A minibinder for a Halomonas arylsulfatase, swap by swap

We start with a 68-residue helical minibinder that lays its first helix along the surface of an arylsulfatase from Halomonas, with a little support from its second helix. Every structure and every effect on binding here is computed rather than measured.

The target sequence is: MKKIALVHATPLAIEPIHHAFSESWPDAELMNLLDDSLSKDRNRIHDDEIFFEKRIAALAHYAMKCRADGILFTCSAFGDAIDKVANAQHIPILKPNEGMFRLALEQGRKIGMVATFKPAVKGMVDEFEMMKHELGIPEATLETVLVEDGRQALAEGNVEAHNQLVAEAVANMPACDAYMLAHFSTSCAKDTVEKKTNKMVLSSPEGAVSLLKKHFSQE

The starting binder is: MSERLEAYLKYIRILLRKLRRYRRRGLDKIPENFPLIRKYKKALARSMRVVVKEGGFEELREVLKEFQ

This is the structural model for those sequences.
Amino acid sequence: MKKIALVHATPLAIEPIHHAFSESWPDAELMNLLDDSLSKDRNRIHDDEIFFEKRIAALAHYAMKCRADGILFTCSAFGDAIDKVANAQHIPILKPNEGMFRLALEQGRKIGMVATFKPAVKGMVDEFEMMKHELGIPEATLETVLVEDGRQALAEGNVEAHNQLVAEAVANMPACDAYMLAHFSTSCAKDTVEKKTNKMVLSSPEGAVSLLKKHFSQE
Amino acid sequence: MSERLEAYLKYIRILLRKLRRYRRRGLDKIPENFPLIRKYKKALARSMRVVVKEGGFEELREVLKEFQ
Repeated sequence: MKKIALVHATPLAIEPIHHAFSESWPDAELMNLLDDSLSKDRNRIHDDEIFFEKRIAALAHYAMKCRADGILFTCSAFGDAIDKVANAQHIPILKPNEGMFRLALEQGRKIGMVATFKPAVKGMVDEFEMMKHELGIPEATLETVLVEDGRQALAEGNVEAHNQLVAEAVANMPACDAYMLAHFSTSCAKDTVEKKTNKMVLSSPEGAVSLLKKHFSQE
Repeated sequence: MSERLEAYLKYIRILLRKLRRYRRRGLDKIPENFPLIRKYKKALARSMRVVVKEGGFEELREVLKEFQ
């Protein structure tokens, strides 16, 4: 079967992606690589992109030494670095939100997104903008809301406070055809948001597994 | 200005910013970066043609000045 390397910048992403694999691709062999200083350093170091590019490349190369058939980065703040290594390698190396962005654009043209990690926002917005042009639907729009207090709550272990803050953010957004939870760590809010708002909510782990599995489908 | 034209100008800014980042560090001269740079340049060329066809030549010139 296929061996998939999951590369994390926070332990908060591990359970959500393993749950998504257990639901939709249980046959995949999973390997976890964690550099739990990546997100902290991204938030503190603002003008040294080569520093992060080298770290992302090193993690990808290690996964390939472990004979991974595909690599999924679960961290949203390193898209340019991931693109660089992905375009230099022969196996699929995916960013965390590619699958979710495609699913959202299947629902309609007005899309909302809730983020909790500020350093990832501009990169993710750029990724969505590029995706809609690649799909030939430049008229699609993205509304983004940043809920930094949610990140803080989750870092303190207060999952309920995190989920309530995310749900409130979605409830207060303009009407959209779908609402995206931008980070793997925010996916735990999905049920709370759906119950509070009765809106179409998408998470990145589900989309990531779907897209990655599609890469290896033969029939 | 139409929503389509505005969307393409935004896309062009994103592509130019990515290309500028590589150029400023000489990274556009490293062979392992050529596939990604080529991808961005192709998308840029297509998008610029759309903007000109849609009558946005002056808007495009202003965007290009931002990256000179």

Of the residues we will meet, those numbered up to 40 belong to the binder, and all the higher ones to the target. Near the start of the first helix, Ala7 and Tyr8 sit against the target's His133 and Pro138. In the middle, Lys10, Tyr11 and Ile14 cover a target helix bearing Asp126, Glu129, Met130 and His133. Farther along, Arg17, Lys18 and Arg21 form salt bridges with acidic target side chains.

Our first design combines Ala7→His, Tyr8→Leu, Tyr11→Met and Arg21→Asn. In the starting binder, Ala7 and Tyr8 touch His133 and Pro138, Tyr11 lies on Met130 and His133, and Arg21 pairs with Glu53 and Asp80. This variant is predicted to be a far weaker binder than the parent sequence, meaning the best design so far. It cannot be placed on the target with confidence, and we cannot blame any single swap. We keep the starting sequence.

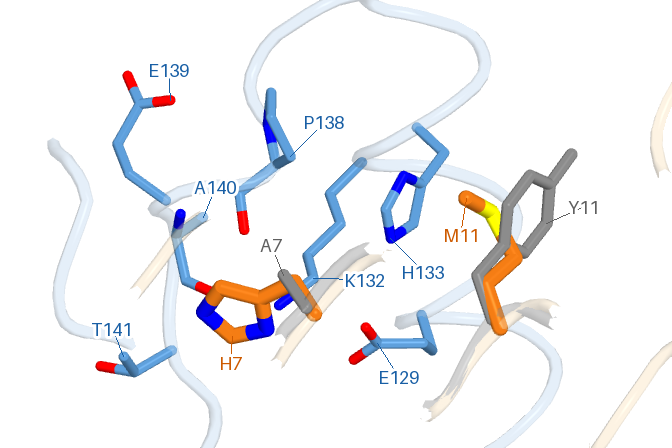
Tyr11→Met and Ala7→His are laid onto the earlier pose near Glu129, His133 and Pro138, with old side chains gray, new ones orange and target residues blue. The close-ups each come from a single predicted structure, whose polar contacts are dashed; a bond that most other predictions lack is treated as absent in the text.

Next comes Ala7→Ser alone. The alanine rests on Pro138, and its backbone forms a hydrogen bond with His133. The binder with serine is predicted to outbind the parent sequence by a wide margin. It keeps those contacts and adds hydrogen bonds to Glu129, Lys132, His133 and the backbone of Pro138. A small hydroxyl probably suits this spot because it satisfies nearby polar groups without crowding them. The second helix loses some packing, but Ser7 is carried forward.

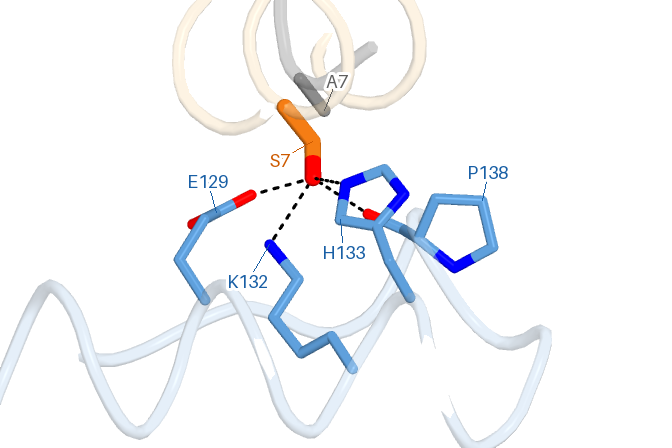
Ala7→Ser is shown with the target's Glu129, Lys132, His133 and Pro138.

Now take Glu3→Leu, Arg25→Tyr, Leu27→Ile and Tyr40→Val together. Arg25 currently leans on Glu49 and Leu27 on Ile50, while Glu3 and Tyr40 only graze the target. In terms of predicted binding, the set is neither a gain nor a loss. Leu3 meets Thr141, Tyr25 meets Asp47 and Glu49, Ile27 meets Glu49 and Ile50, and Val40 has no lasting contact. Packing at these edges may be worth little, or the effects may cancel. The parent sequence stays.

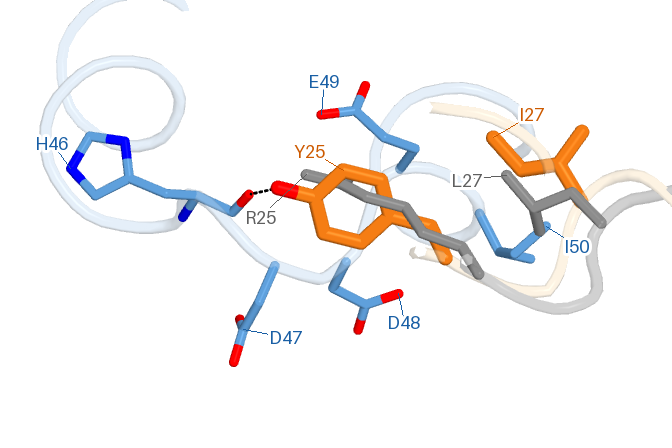
Arg25→Tyr and Leu27→Ile are shown beside the target stretch from His46 to Ile50.

The next design carries Leu15→Ile, Leu16→Lys, Arg21→Leu and Arg25→Asp. Beforehand, Leu15 touches Met130, Leu16 has no regular partner on the target, Arg21 pairs with Asp80, and Arg25 leans on Glu49. This variant is modelled as a stronger binder than the parent sequence. Asp25 forms a salt bridge with Lys84, despite lying near the like-charged Glu53, and Leu21 rests against Asp80. Neither Ile15 nor Lys16 holds a contact. Elsewhere, Arg17 gains a bridge to Asp80, Lys18 a bridge to Asp83, and Tyr22 a hydrogen bond to Asn87. Better charge matching along this stretch may explain the gain, though the credit belongs to the group. All four swaps go forward.

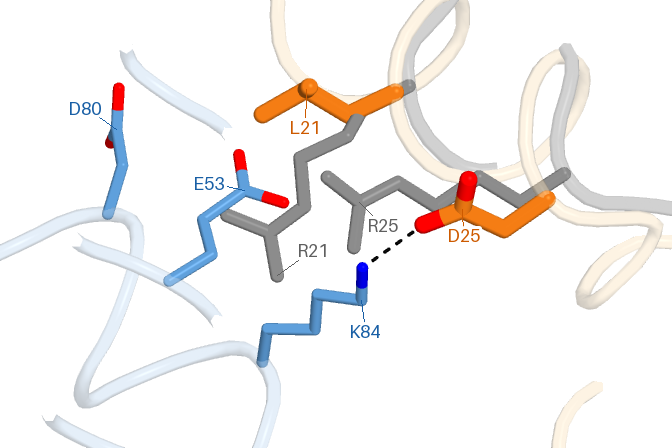
Arg25→Asp and Arg21→Leu are shown near Glu53, Asp80 and Lys84, with the old binder laid onto the new pose.

Consider Asp25→Tyr, which replaces the aspartate paired with Lys84. The binder with this swap is expected to underperform the parent sequence. The ring lies against Ile50 and Lys84 but has no charge to offer, and the bridges from Arg17 to Asp80 and from Arg24 to Glu53 also disappear. The new packing apparently does not repay the lost pairing, so Asp25 stays.

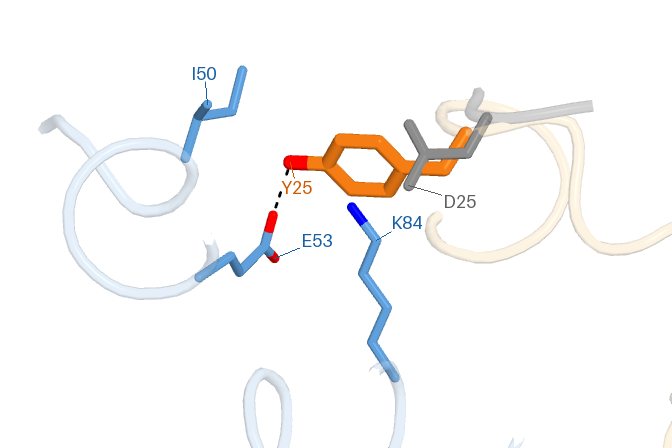
Asp25→Tyr is shown with the target's Ile50, Glu53 and Lys84.

We turn to Lys10→Arg. In the current parent sequence, the lysine touches Glu129 without forming a salt bridge. For computed binding, the swap is an improvement. Arg10 does bridge to Glu129, although it also comes near the positive Lys132, and the binder's Glu3 now pairs with Lys132 and contacts Glu139. Arginine's longer reach and broad guanidinium group plausibly help organize these alternating charges. Arg10 joins the parent sequence.

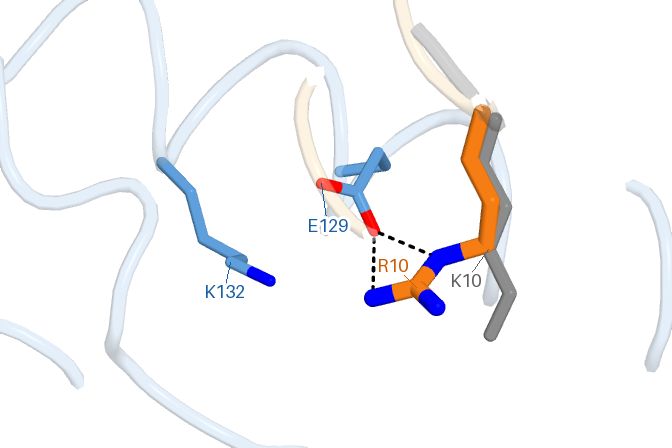
Lys10→Arg is shown with the target's Glu129 and Lys132.

Another design combines Tyr8→Val, Arg10→Tyr, Arg24→Trp and Asp25→Thr. Tyr8 covers His133 and Pro138, while Arg10, Arg24 and Asp25 pair with Glu129, Glu53 and Lys84 respectively. The variant is predicted to be a much weaker binder than the parent sequence, and no reliable bound arrangement emerges. Removing salt bridges at both ends of the helix along with an aromatic contact may be too much at once. We set it aside.

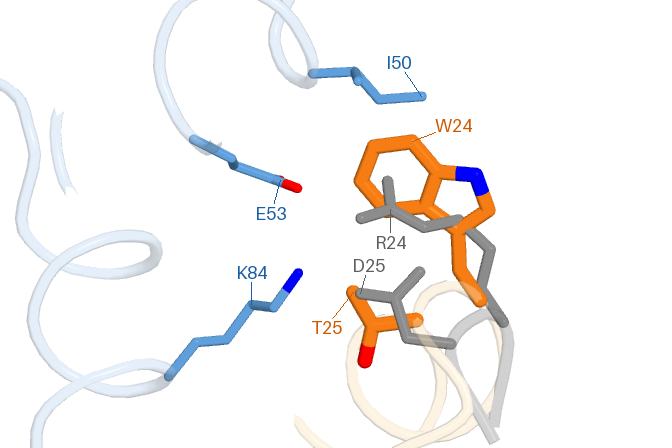
Arg24→Trp and Asp25→Thr are laid onto the earlier pose near Ile50, Glu53 and Lys84.

With Arg4→Lys, we change a residue that only brushes Pro138. In the prediction, the binder with lysine falls short of the parent sequence. Lys4 settles against Pro138, while far along the helix Arg24 loses its bridge to Glu53 and moves away from Lys84. The local contacts do not explain the result. Arg4 stays.

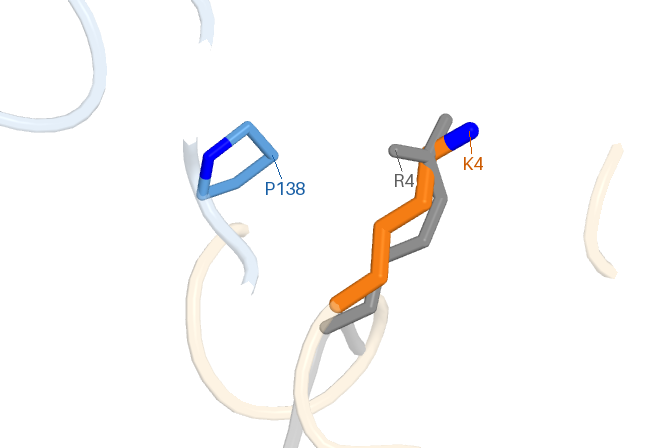
Arg4→Lys is shown beside the target's Pro138.

Asp25→Pro returns us to the binder's partner for Lys84. In terms of modelled binding, this is a step backward. Proline makes no lasting contact with the target, Arg17 loses Asp80, and Tyr22 loses Asn87. As with tyrosine, the missing negative charge is a likely cause, and proline, which lacks a backbone amide hydrogen, may also disturb the end of the helix. We keep the aspartate.

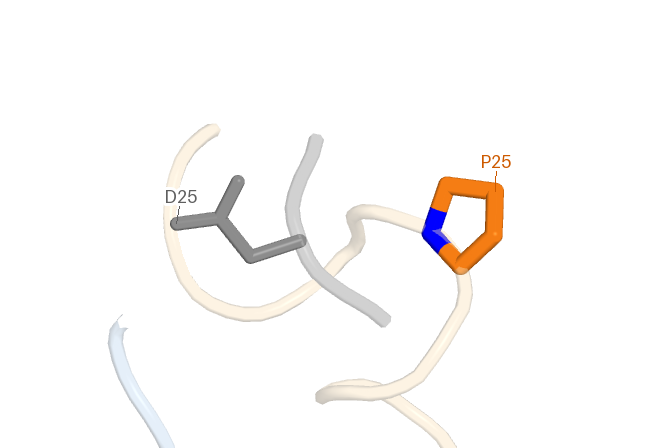
Asp25→Pro is shown with the old binder laid onto the new pose and no target residue close enough to draw.

Next is Arg17→Lys. The arginine bridges to Asp80 and Asp126 while sitting near the target's Lys122. This variant is essentially no different from the parent sequence in predicted binding. Lys17 loses the bridges and remains near Lys122, which suggests that these pairings contribute little overall. A surface salt bridge has to compete with water, so seeing one does not tell us its worth. The parent sequence retains Arg17.

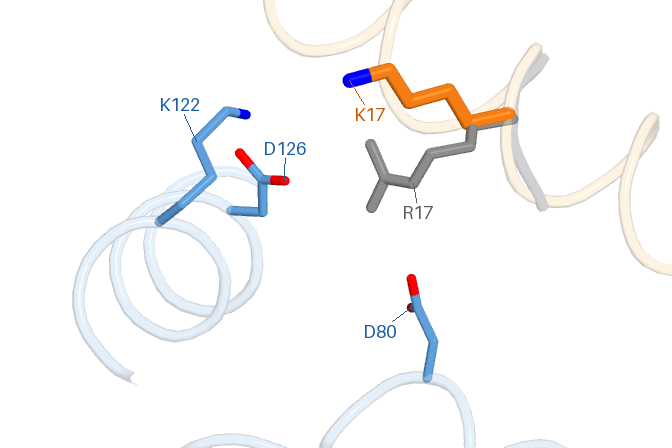
Arg17→Lys is shown with the target's Asp80, Lys122 and Asp126.

Arg10→His replaces the arginine that pairs with Glu129 near Lys132. The binder with histidine is computed to roughly match the parent sequence. His10 still lies against Glu129 and forms hydrogen bonds with it and with Asp126, while Glu3 loses its hold on Lys132 and Glu139. It seems that a direct polar link to Glu129 is useful here, and that hydrogen bonds can stand in for the salt bridge. With nothing gained, Arg10 stays.

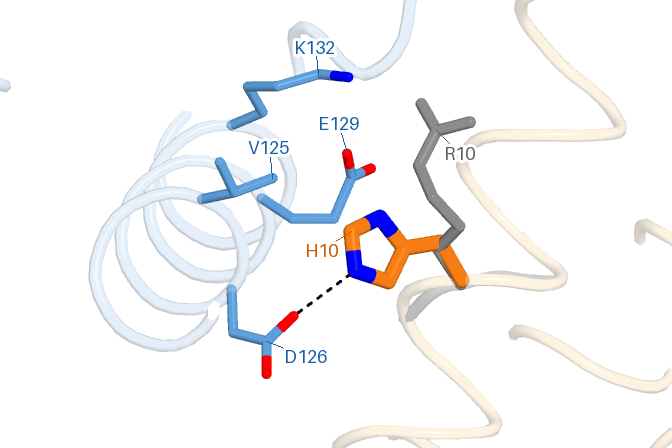
Arg10→His is shown with the target's Val125, Asp126, Glu129 and Lys132.

Now we move to the middle of the helix with Ile14→Arg. The isoleucine nestles against Asp126, Glu129 and Met130. For predicted binding, this swap is a large step backward, and the binder no longer has a dependable position on the target. The neighboring acids might seem to invite a positive charge, but the site probably calls for a compact nonpolar group against the methionine and the acids' carbon stems. The swap is dropped.

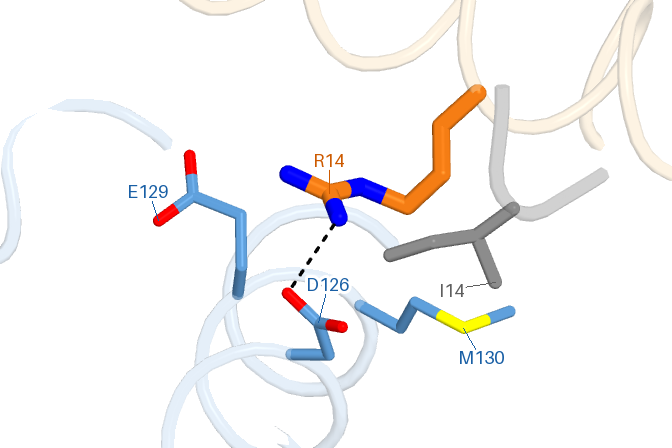
Ile14→Arg is shown with the target's Asp126, Glu129 and Met130.

Ile14→Glu puts the opposite charge among the same target residues. This variant is predicted to bind far more weakly than the parent sequence. Glu14 still touches Asp126 and Met130, but it loses Glu129 and brings its negative charge close to that of Asp126. Glu3 also loses its contacts, although Tyr40 reaches Met130. Repulsion probably adds to the cost of partly burying a charge, and we drop this swap too.

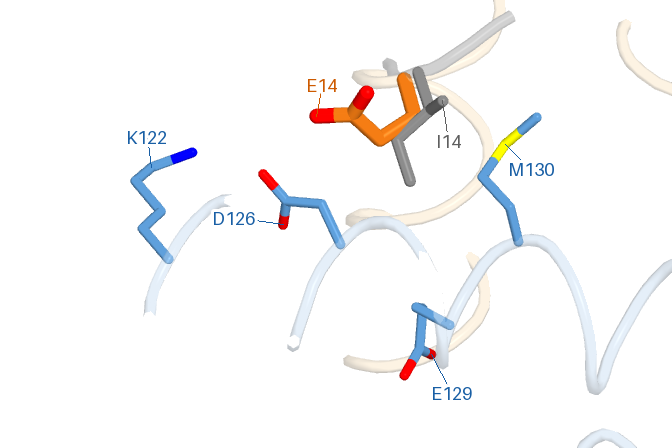
Ile14→Glu is shown with the target's Lys122, Asp126, Glu129 and Met130.

Ile14→Tyr offers an uncharged ring to that patch of Asp126, Glu129 and Met130. The binder with tyrosine is expected to underperform the parent sequence by a long way, and its placement is too uncertain for us to read contacts. Charge alone therefore cannot account for this position, where size and shape probably matter as well. Ile14 stays.

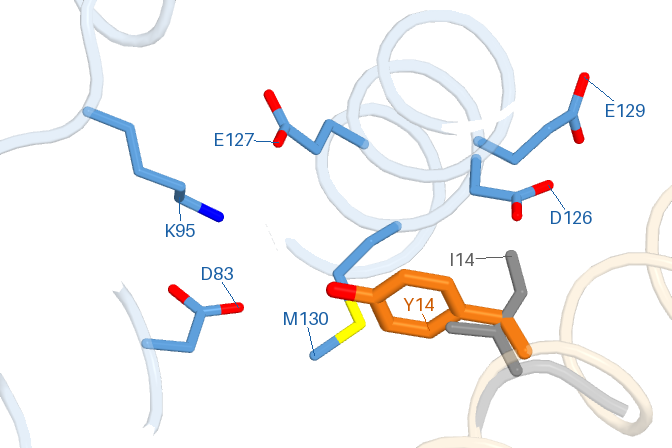
Ile14→Tyr is shown among the target's Asp83, Lys95, Asp126, Glu127, Glu129 and Met130.

Near the binder's amino terminus, Glu3→Ile changes a residue that pairs with Lys132 and touches Glu139 and Thr141. In terms of computed binding, it is a loss. Ile3 keeps the packing but cannot form the salt bridge, so the charge probably helps in this setting. The earlier design containing Leu3 had no such bridge to lose, and the His10 design may have offset its loss with new hydrogen bonds. We keep Glu3.

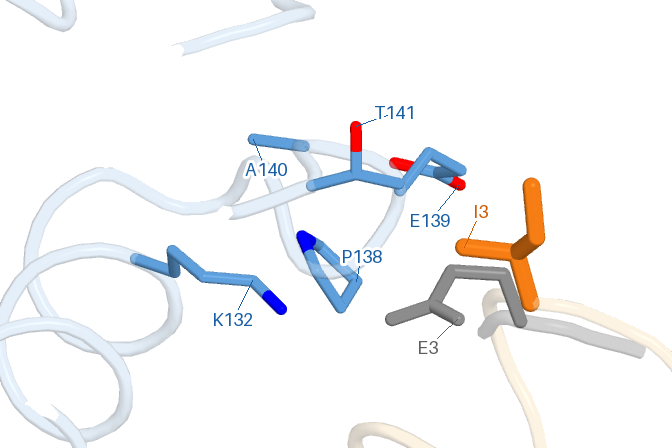
Glu3→Ile is shown with Lys132 and the target stretch from Pro138 to Thr141.

Tyr11→Met, which we first met in a group, now comes alone. The tyrosine lies across Met130 and His133. This variant is modelled as a weaker binder than the parent sequence. Met11 touches the same residues, so a change of partners is not the explanation. A broad, rigid ring may simply cover them better than a flexible chain does. Tyr11 stays.

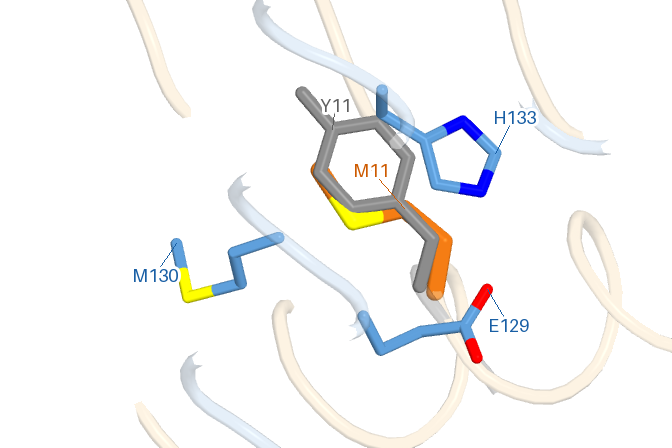
Tyr11→Met is shown with the target's Glu129, Met130 and His133.

Now consider Arg10→Gln, Tyr11→Ser, Leu21→Tyr and Arg24→His. Arg10 pairs with Glu129, Tyr11 covers Met130 and His133, Leu21 by now only skims Glu53 and Asp80, and Arg24 pairs with Glu53. The binder with these swaps is predicted to fall far behind the parent sequence, with no trustworthy bound structure. Losing the Tyr11 ring plausibly contributes, given the methionine result, but we cannot separate the effects. None is kept.

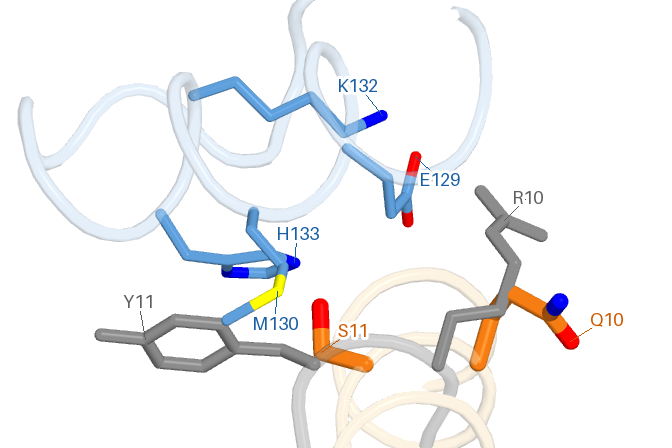
Tyr11→Ser and Arg10→Gln are shown with the target's Glu129, Met130, Lys132 and His133.

Another design brings together Arg4→Met, Tyr8→Gln, Tyr11→Gln and Lys18→Leu. Arg4 brushes Pro138, the tyrosines between them cover Met130, His133 and Pro138, and Lys18 bridges to Asp80 and Asp83 while touching Met130. In terms of predicted binding, the combination is a large step backward, and the binder cannot be positioned with any certainty. The loss of aromatic packing together with the lysine's pairings is a reasonable guess at the cause. The parent sequence stands.

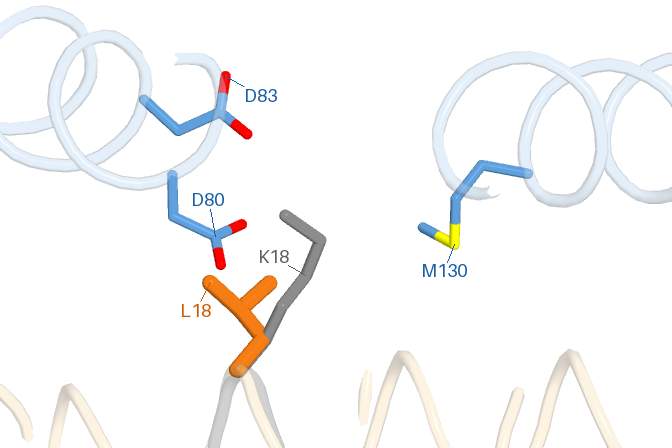
Lys18→Leu is laid onto the earlier pose near Asp80, Asp83 and Met130.

The best design overall carries Ala7→Ser, Lys10→Arg, Leu15→Ile, Leu16→Lys, Arg21→Leu and Arg25→Asp. It is predicted to bind far better than the starting binder, and its interface is modelled with confidence.

Its sequence is: MSERLESYLRYIRIIKRKLRLYRRDGLDKIPENFPLIRKYKKALARSMRVVVKEGGFEELREVLKEFQ

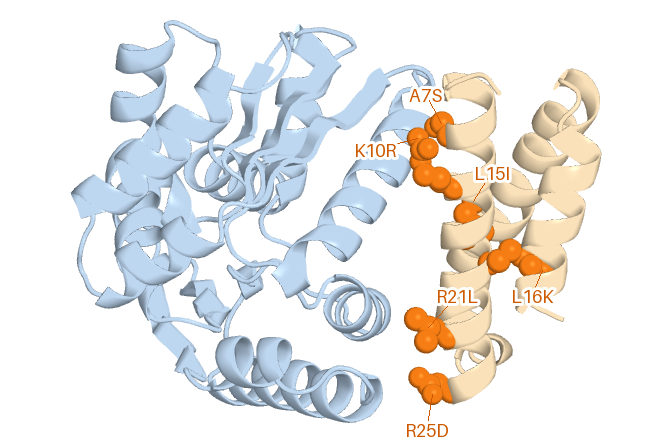
The whole final complex is shown with the target pale blue, the binder pale orange and the side chains that differ from the start as orange spheres.

So what does this target want from a binder? The predictions favor a helix with a nonpolar center and well-placed polar groups on either side. At the center, they favor a compact, branched isoleucine at position 14 against Asp126, Glu129 and Met130, and an aromatic ring at position 11 over Met130 and His133. At position 7, they strongly favor serine, whose small hydroxyl can bond where the target's helix meets the Pro138 loop. Tyr8 and Lys18 look worth keeping, although neither was changed alone.

Around that center, the predictions favor arginine or histidine at position 10 to engage Glu129, an acid at position 3 for Lys132, and an acid at position 25 for Lys84. Position 17 accepts either arginine or lysine, while position 4 does better with arginine for reasons that remain unclear. The predictions argue against putting a charge or a bulky ring at position 14, giving up the ring at position 11, or trading the acids at positions 3 and 25 for uncharged side chains once their salt bridges are in place.